Client: The target is ComFB, a late competence development protein from Bacillota: MIRNYIELTVEETVDDVIQKYKEKNPNTCTCARCRLDTMAIALNNLPTRYVVTNEGEIYTKVAMDLVGGRAQIVAAILNAIKIVQSNPRH

The starting design is a 70-residue minibinder: SNVDLRKYDVLMHEIVTNDIILFIMIDKKGRYAVLEVDVKKGTLRPVAFDSFRDAMRYMRRRKREIEAAN

This is the structural model for those sequences.
Amino acid sequence: MIRNYIELTVEETVDDVIQKYKEKNPNTCTCARCRLDTMAIALNNLPTRYVVTNEGEIYTKVAMDLVGGRAQIVAAILNAIKIVQSNPRH
Amino acid sequence: SNVDLRKYDVLMHEIVTNDIILFIMIDKKGRYAVLEVDVKKGTLRPVAFDSFRDAMRYMRRRKREIEAAN
């Protein structure tokens, strides 16, 4: 099975970033649609990485070293939150 | 500054404003860095440190400076 490592990492990280954003912006919408829109926008601004198999061990921290670790992912999510919250679909 | 971001991983991050994130990062040799990211300007500002304590002091000072400017 081939999986996009960046998609997996964004999915694991997005809720933490949204929560921290909401601490500074109490009116932040956290509904399922806003969460999905945030992930989609973040992913469209990140490079694609692929990992092999259910275990995912091959893609590990070496791939993250190529993009400066999770810092690039967190920044993309923050930017995506700002876009979604300034133009909510609901 | 000559900081190779590819060699660092994130220890912690803090959203200081809606546009600015501060990261504390560490490489495999135990060296530290604070990375300031401004997502509006698209800029990265890394500063290297030999210890976590110095990195944390710098991050707290930058947070206060950024908050005062905004």
């Amino acid at each position: 099975m081939i999986r996009n490592y960046i998609e997996l990492t964004v999915e694991e990280t997005v809720d933490d970033v949204i929560q921290k954003y909401k601490e500074k912006n109490p009116n932040t919408c956290t509904c399922a649609r806003c969460r999905l829109d945030t992930m989609a926008i973040a992913l469209n601004n990140l490079p694609t990485r692929y990992v092999v198999t259910n275990e995912g061990e091959i893609y590990t921290k070496v791939a993250m070293d190529l993009v400066g670790g999770r810092a690039q992912i967190v920044a993309a999510i923050l930017n995506a939150i700002k876009i979604v919250q300034s133009n909510p679909r609901h | 500054s000559n900081v190779d971001l590819r060699k660092y991983d994130v220890l912690m991050h803090e959203i200081v404003t809606n546009d600015i994130i501060l990261f504390i990062m560490i490489d495999k040799k135990g060296r530290y860095a604070v990375l300031e990211v401004d997502v509006k300007k698209g800029t990265l500002r890394p500063v290297a440190f030999d210890s976590f304590r110095d990195a944390m002091r710098y991050m707290r000072r930058r947070k206060r400076e950024i908050e005062a400017a905004n």

How does it sit?

Consultant: All structures and binding outcomes here are computed predictions, not assay results. The binder lays its strands against the target's helices. Its V10, I21, F23 and V39 cover a largely hydrophobic patch formed by target R70, A71, V74, A75 and L78. Binder H13 meets target K20 and V74, while I15 meets K20 and Y21. In a binder loop, N18 rests on target Y21 and hydrogen-bonds to N25, and D19 forms a salt bridge with target K82.

Client: Should the binder mutant Y8→Q bind worse than this parent?

Consultant: Yes, it is predicted to be far worse. Y8 sits in a loop and only grazes target G68 and G69, yet the mutant cannot be placed reliably. Such light contact does not explain the loss.

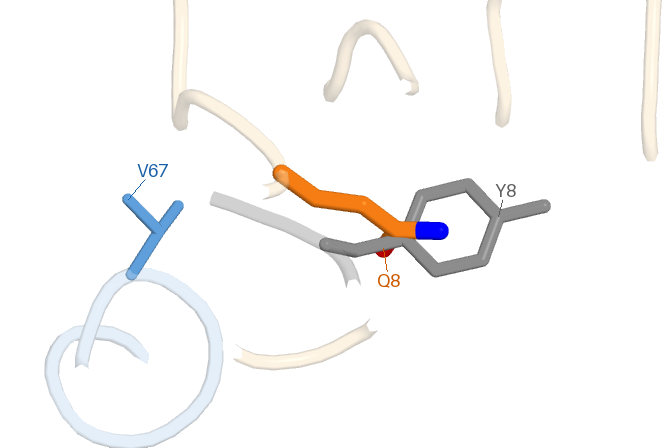
Y8→Q near target V67, with the old side chain gray, the new one orange and target residues blue. In every panel, a dashed line is a polar contact in that particular model; the text counts only contacts that most of the models share.

Client: True or false: I15→V changes binding very little.

Consultant: False; predicted binding deteriorates sharply. I15, on the first strand, lies against target K20 and Y21, and with valine no dependable pose emerges. One carbon shorter, valine may not reach them adequately.

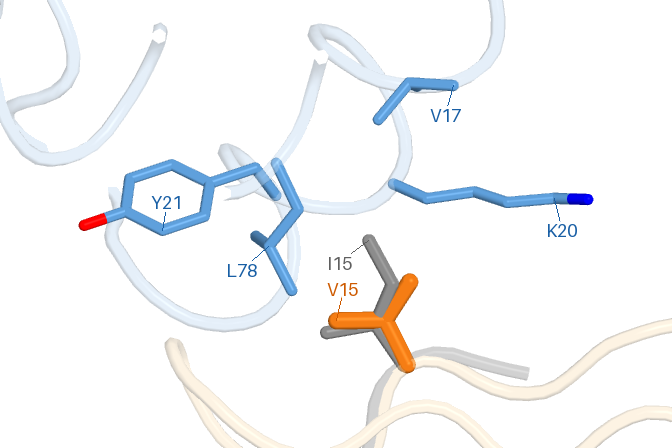
I15→V laid onto the parent's pose, with target V17, K20, Y21 and L78.

Client: Is H13→M predicted to bind more strongly?

Consultant: Yes, it is, and it becomes the parent. Both side chains reach from the first strand to target K20 and V74. Flexible, nonpolar methionine probably fits better against the valine and the lysine's hydrocarbon stem.

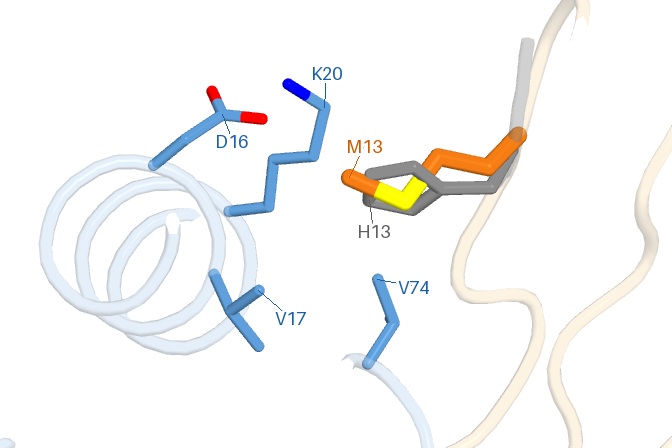
H13→M with target D16, V17, K20 and V74.

Client: Evaluate Y8→F: better binder, worse binder, or equivalent?

Consultant: Equivalent in the predictions, so Y8 stays. In both parent and mutant, this residue's backbone hydrogen-bonds to the backbone of target G69. The tyrosine hydroxyl seems dispensable, although the glutamine result suggests the ring matters.

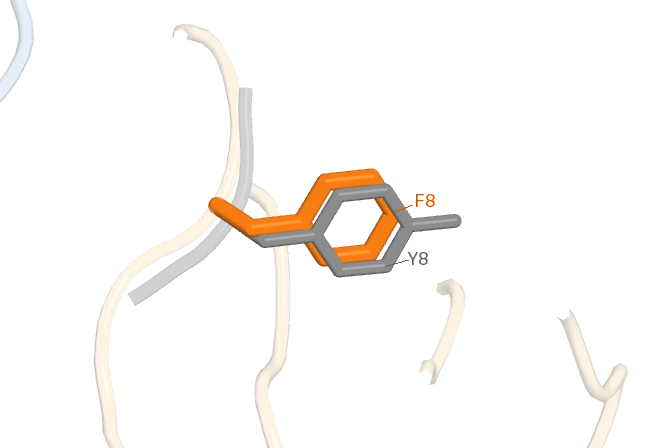
Y8→F, with no target residue close enough to be drawn.

Client: What's the verdict on R6→E with D9→F?

Consultant: Very unfavourable, with much weaker predicted binding and no trustworthy pose. In the parent, loop residue R6 brushes target M64, L66 and G68, while D9 on the first strand hydrogen-bonds to the backbone of target R70. The charge reversal, the loss of that bond, or both could be responsible.

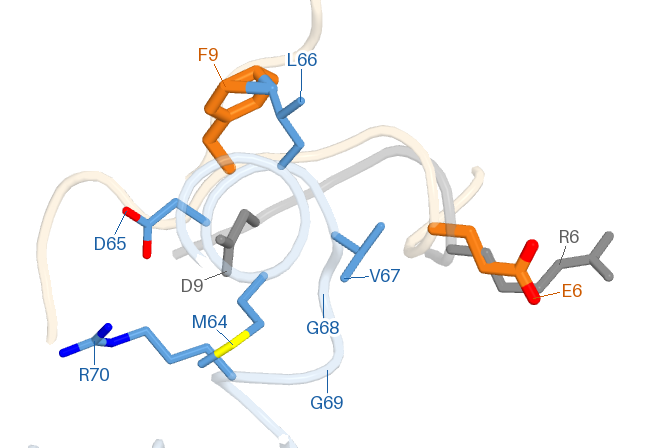
R6→E and D9→F beside the target stretch from M64 to R70.

Client: We are deciding what to keep, so should I21→L with F23→S bind worse than the parent?

Consultant: Yes, it is expected to be far worse, and its placement is uncertain. On the parent's second strand, I21 contacts target V74 and L78, and F23 covers A71 and V74. Leucine branches differently and serine removes a large nonpolar surface, so either might spoil the fit.

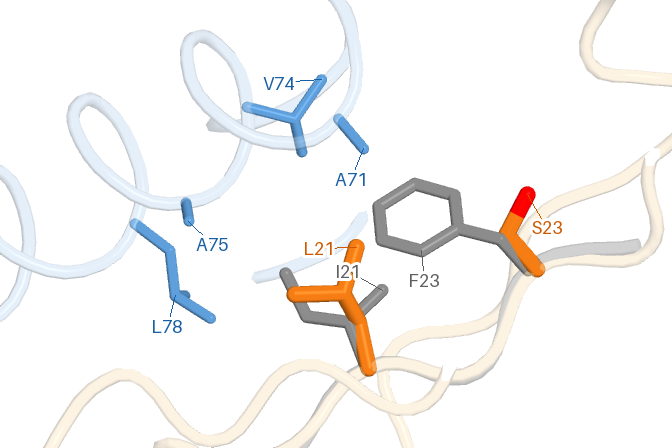
I21→L and F23→S with target A71, V74, A75 and L78.

Client: True or false: F23→I alone makes little difference.

Consultant: False; computed binding falls steeply, leaving no clear pose. Isoleucine is still hydrophobic, so target A71 and V74 probably need the reach and flat face of the ring.

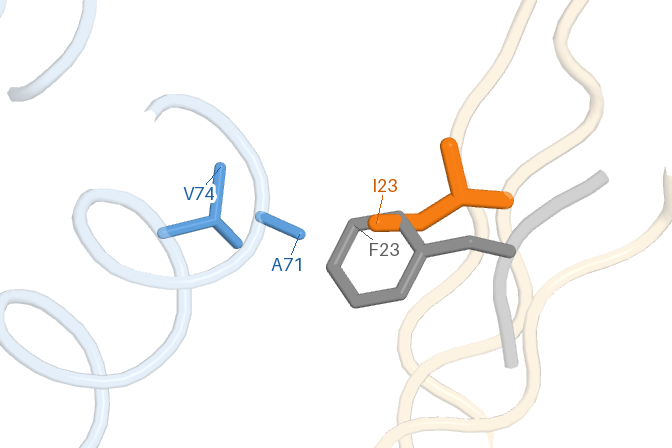
F23→I with target A71 and V74.

Client: Is Y8→F with N18→D predicted to bind more strongly?

Consultant: No, it is predicted to bind far more weakly. The parent's hydrogen bonds to target G69 and N25 cannot be assessed in so uncertain a complex. Since Y8→F alone is neutral, suspicion falls on N18→D.

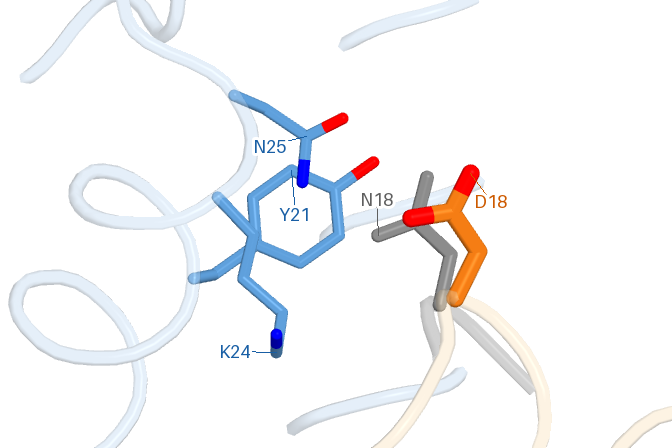
N18→D laid onto the parent's pose, with target Y21, K24 and N25.

Client: Evaluate N18→V with F23→V: better, worse, or equivalent?

Consultant: A far worse binder as modelled, with no settled position. Valine can neither reproduce N18's side-chain hydrogen bond to target N25 nor match F23's spread over target A71 and V74. This pair does not separate the two effects.

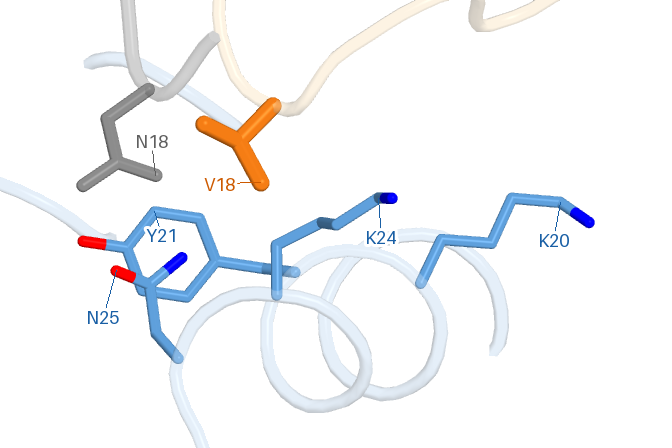
N18→V with target K20, Y21, K24 and N25.

Client: What's the verdict on N18→D by itself?

Consultant: Unfavourable: predicted binding is much weaker, and this substitution alone makes the pose unreliable. Aspartate is close to asparagine in shape, but is charged and lacks its hydrogen-bond donor. The site at target Y21 and N25 seems to prefer the neutral amide.

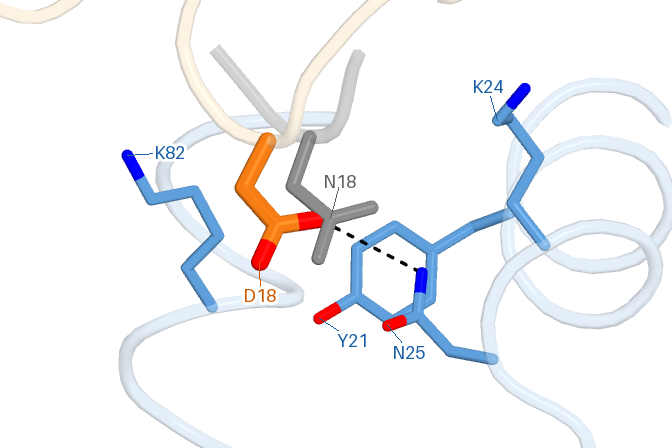
N18→D with target Y21, K24, N25 and K82.

Client: Should V37→I with S51→T bind worse than the parent?

Consultant: No, it is predicted to bind better, and both substitutions join M13 in the new parent. On the third strand, V37 hardly reaches target A75, whereas isoleucine settles against both A71 and A75. Binder loop position 51 has no consistent target contact either way. Fuller packing is the likelier explanation, though neither substitution is tested alone.

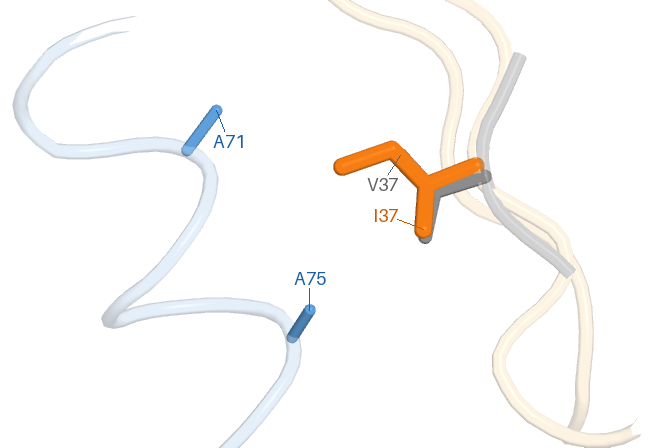
V37→I with target A71 and A75.

Client: True or false: I15→D leaves binding much the same.

Consultant: False; modelled binding deteriorates greatly, and the arrangement becomes doubtful. I15 leans on target K20 in this parent. Aspartate might seem a good partner for lysine, but this result and the valine one suggest that nonpolar bulk matters more here.

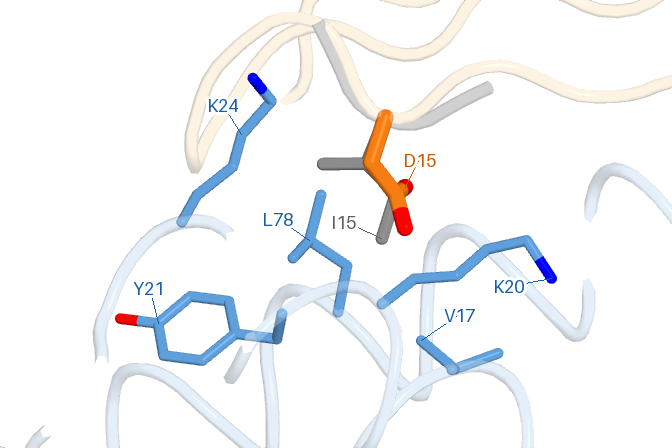
I15→D laid onto the parent's pose, with target V17, K20, Y21, K24 and L78.

Client: Is I15→D combined with N18→L predicted to bind more strongly than the parent?

Consultant: No, the prediction is far weaker binding, without a credible pose. Leucine cannot make N18's hydrogen bond to target N25, and it does not rescue the aspartate. Its own cost is unclear, because I15→D is already so damaging.

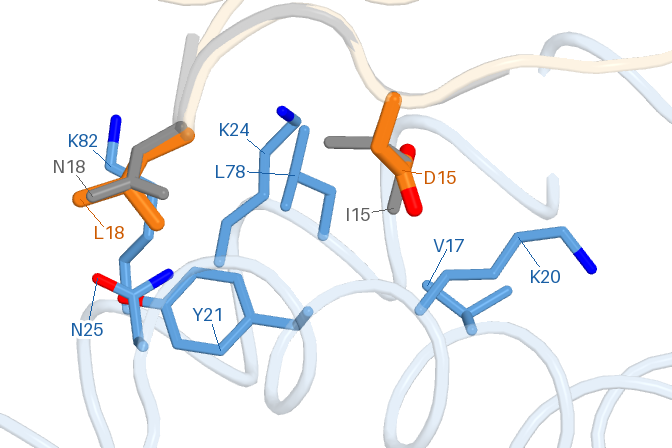
I15→D and N18→L laid onto the parent's pose, with target residues including K20, Y21 and N25.

Client: Evaluate V10→E with L35→F: better, worse, or equivalent?

Consultant: Far worse, by prediction. V10 on the first strand sits against target R70 and A71, and L35 on the third skims A71. The mutant adopts a different pose, where neither new residue keeps contact with the target. A buried charge or an oversized ring could each be the cause.

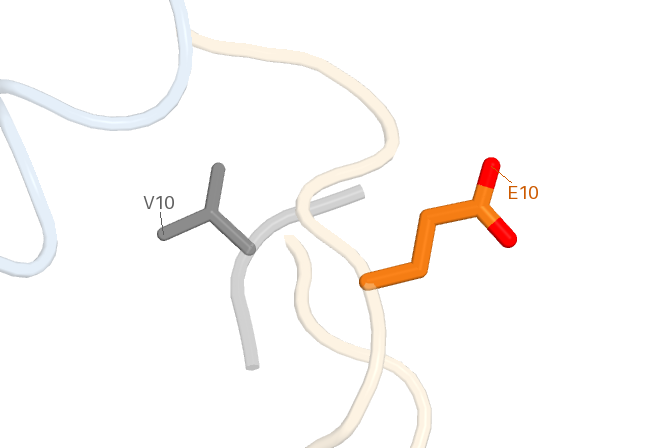
V10→E with the parent laid onto the mutant's pose and no target residue near enough to be drawn.

Client: What's the verdict on D9→S?

Consultant: Strongly unfavourable for predicted binding. D9's hydrogen bond to the backbone of target R70 disappears, and serine makes only glancing contact with target G68. The carboxylate probably anchors this end of the strand, which would also fit the earlier mutant containing D9→F.

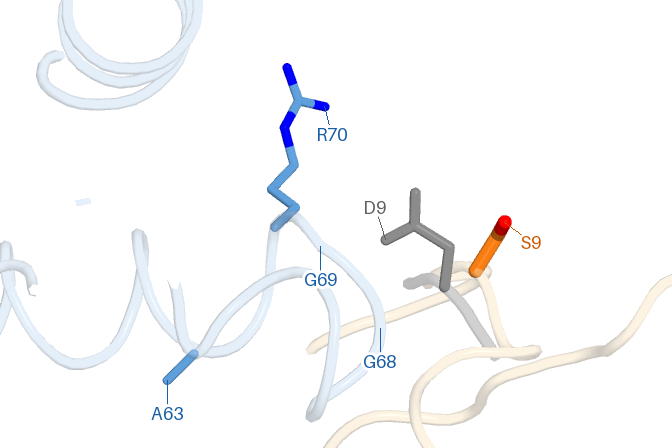
D9→S with target A63, G68, G69 and R70.

Client: Should F23→K bind worse than the parent?

Consultant: Yes, far worse is the prediction, with no convincing placement. Lysine replaces the ring over target A71 and V74 with a narrow, charged chain, presumably a poor match for nonpolar partners.

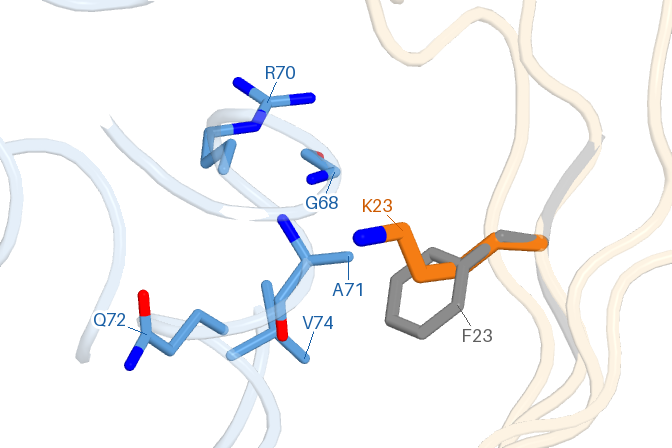
F23→K laid onto the parent's pose, with target G68, R70, A71, Q72 and V74.

Client: True or false: M13→Y changes binding very little.

Consultant: False; predicted binding improves greatly, and this mutant becomes the parent. Tyrosine keeps the packing against target K20 and V74 and adds a hydrogen bond to target D16. Elsewhere, binder I15 gains contact with target Y21, binder L44 meets target V67, and binder N18 gains a backbone hydrogen bond with target K82. A ring with a polar tip may help seat the whole interface.

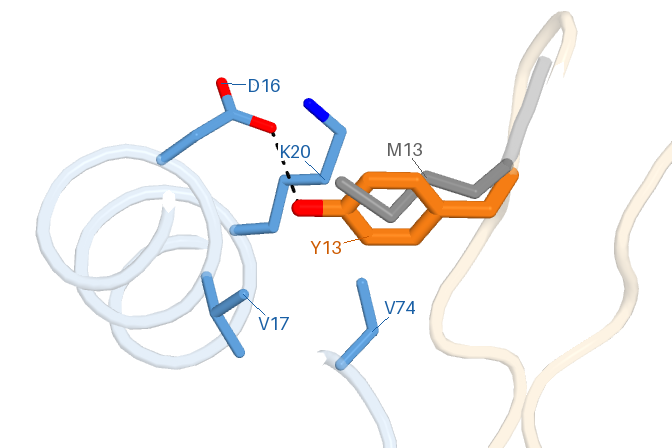
M13→Y with target D16, V17, K20 and V74.

Client: Is M25→Y predicted to bind more strongly?

Consultant: No, it is expected to bind far more weakly. M25 on the second strand fits against target G68 and A71, whereas tyrosine meets V67 in a shifted pose. Binder I15 picks up target L78, but binder L5, V10 and I37 lose their contacts with target V67, A71 and A75, respectively. The ring is probably too bulky for so close an approach.

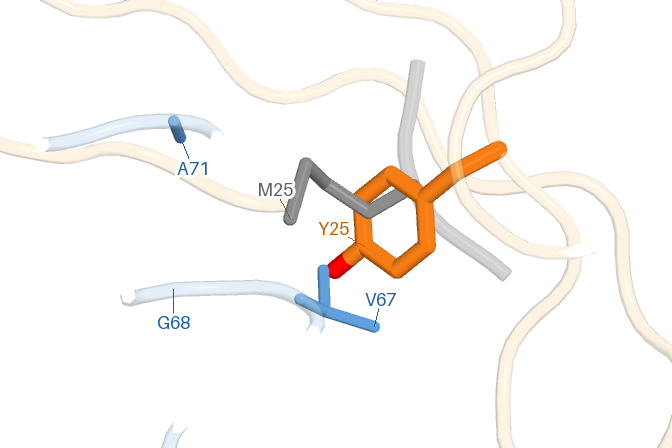
M25→Y with target V67, G68 and A71.

Client: Which design ranks highest overall?

Consultant: The one carrying H13→Y, V37→I and S51→T relative to the start. Its predicted binding is far better than the starting design's, and its interface is modelled with confidence.

Its sequence is: SNVDLRKYDVLMYEIVTNDIILFIMIDKKGRYAVLEIDVKKGTLRPVAFDTFRDAMRYMRRRKREIEAAN

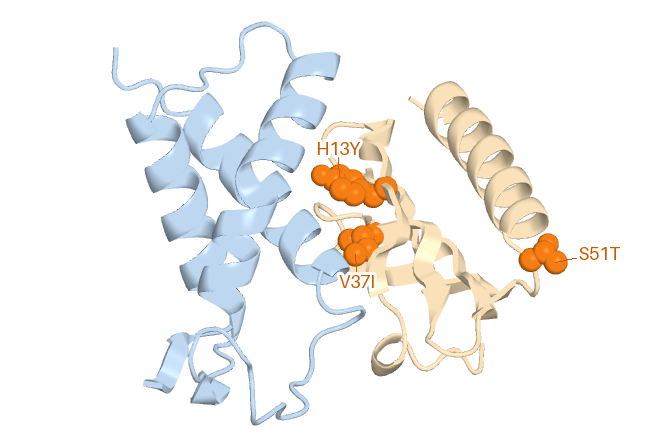
The final complex, with the target pale blue, the binder pale orange and side chains that differ from the start as orange spheres.

Client: So what does this target want from a binder?

Consultant: The predictions favour closely fitted nonpolar side chains over target A71, V74, A75 and L78. On the binder, that means phenylalanine at 23, supported by V10, I21, M25, V39 and probably isoleucine at 37. Along target D16, K20 and Y21, they favour tyrosine at binder position 13, which both packs and hydrogen-bonds, and isoleucine at 15.

Polar binder residues secure the edges: D9 against the backbone of target R70, N18 against N25, and D19 against K82, although D19 is never varied. Binder position 8 appears to need an aromatic ring.

The predictions argue against shortening or charging I15, exchanging F23 for a smaller or charged residue, trading D9 for serine, making N18 acidic, or putting tyrosine at 25. Hydrophobicity alone seems insufficient, as each side chain also needs the size and shape that suit its site.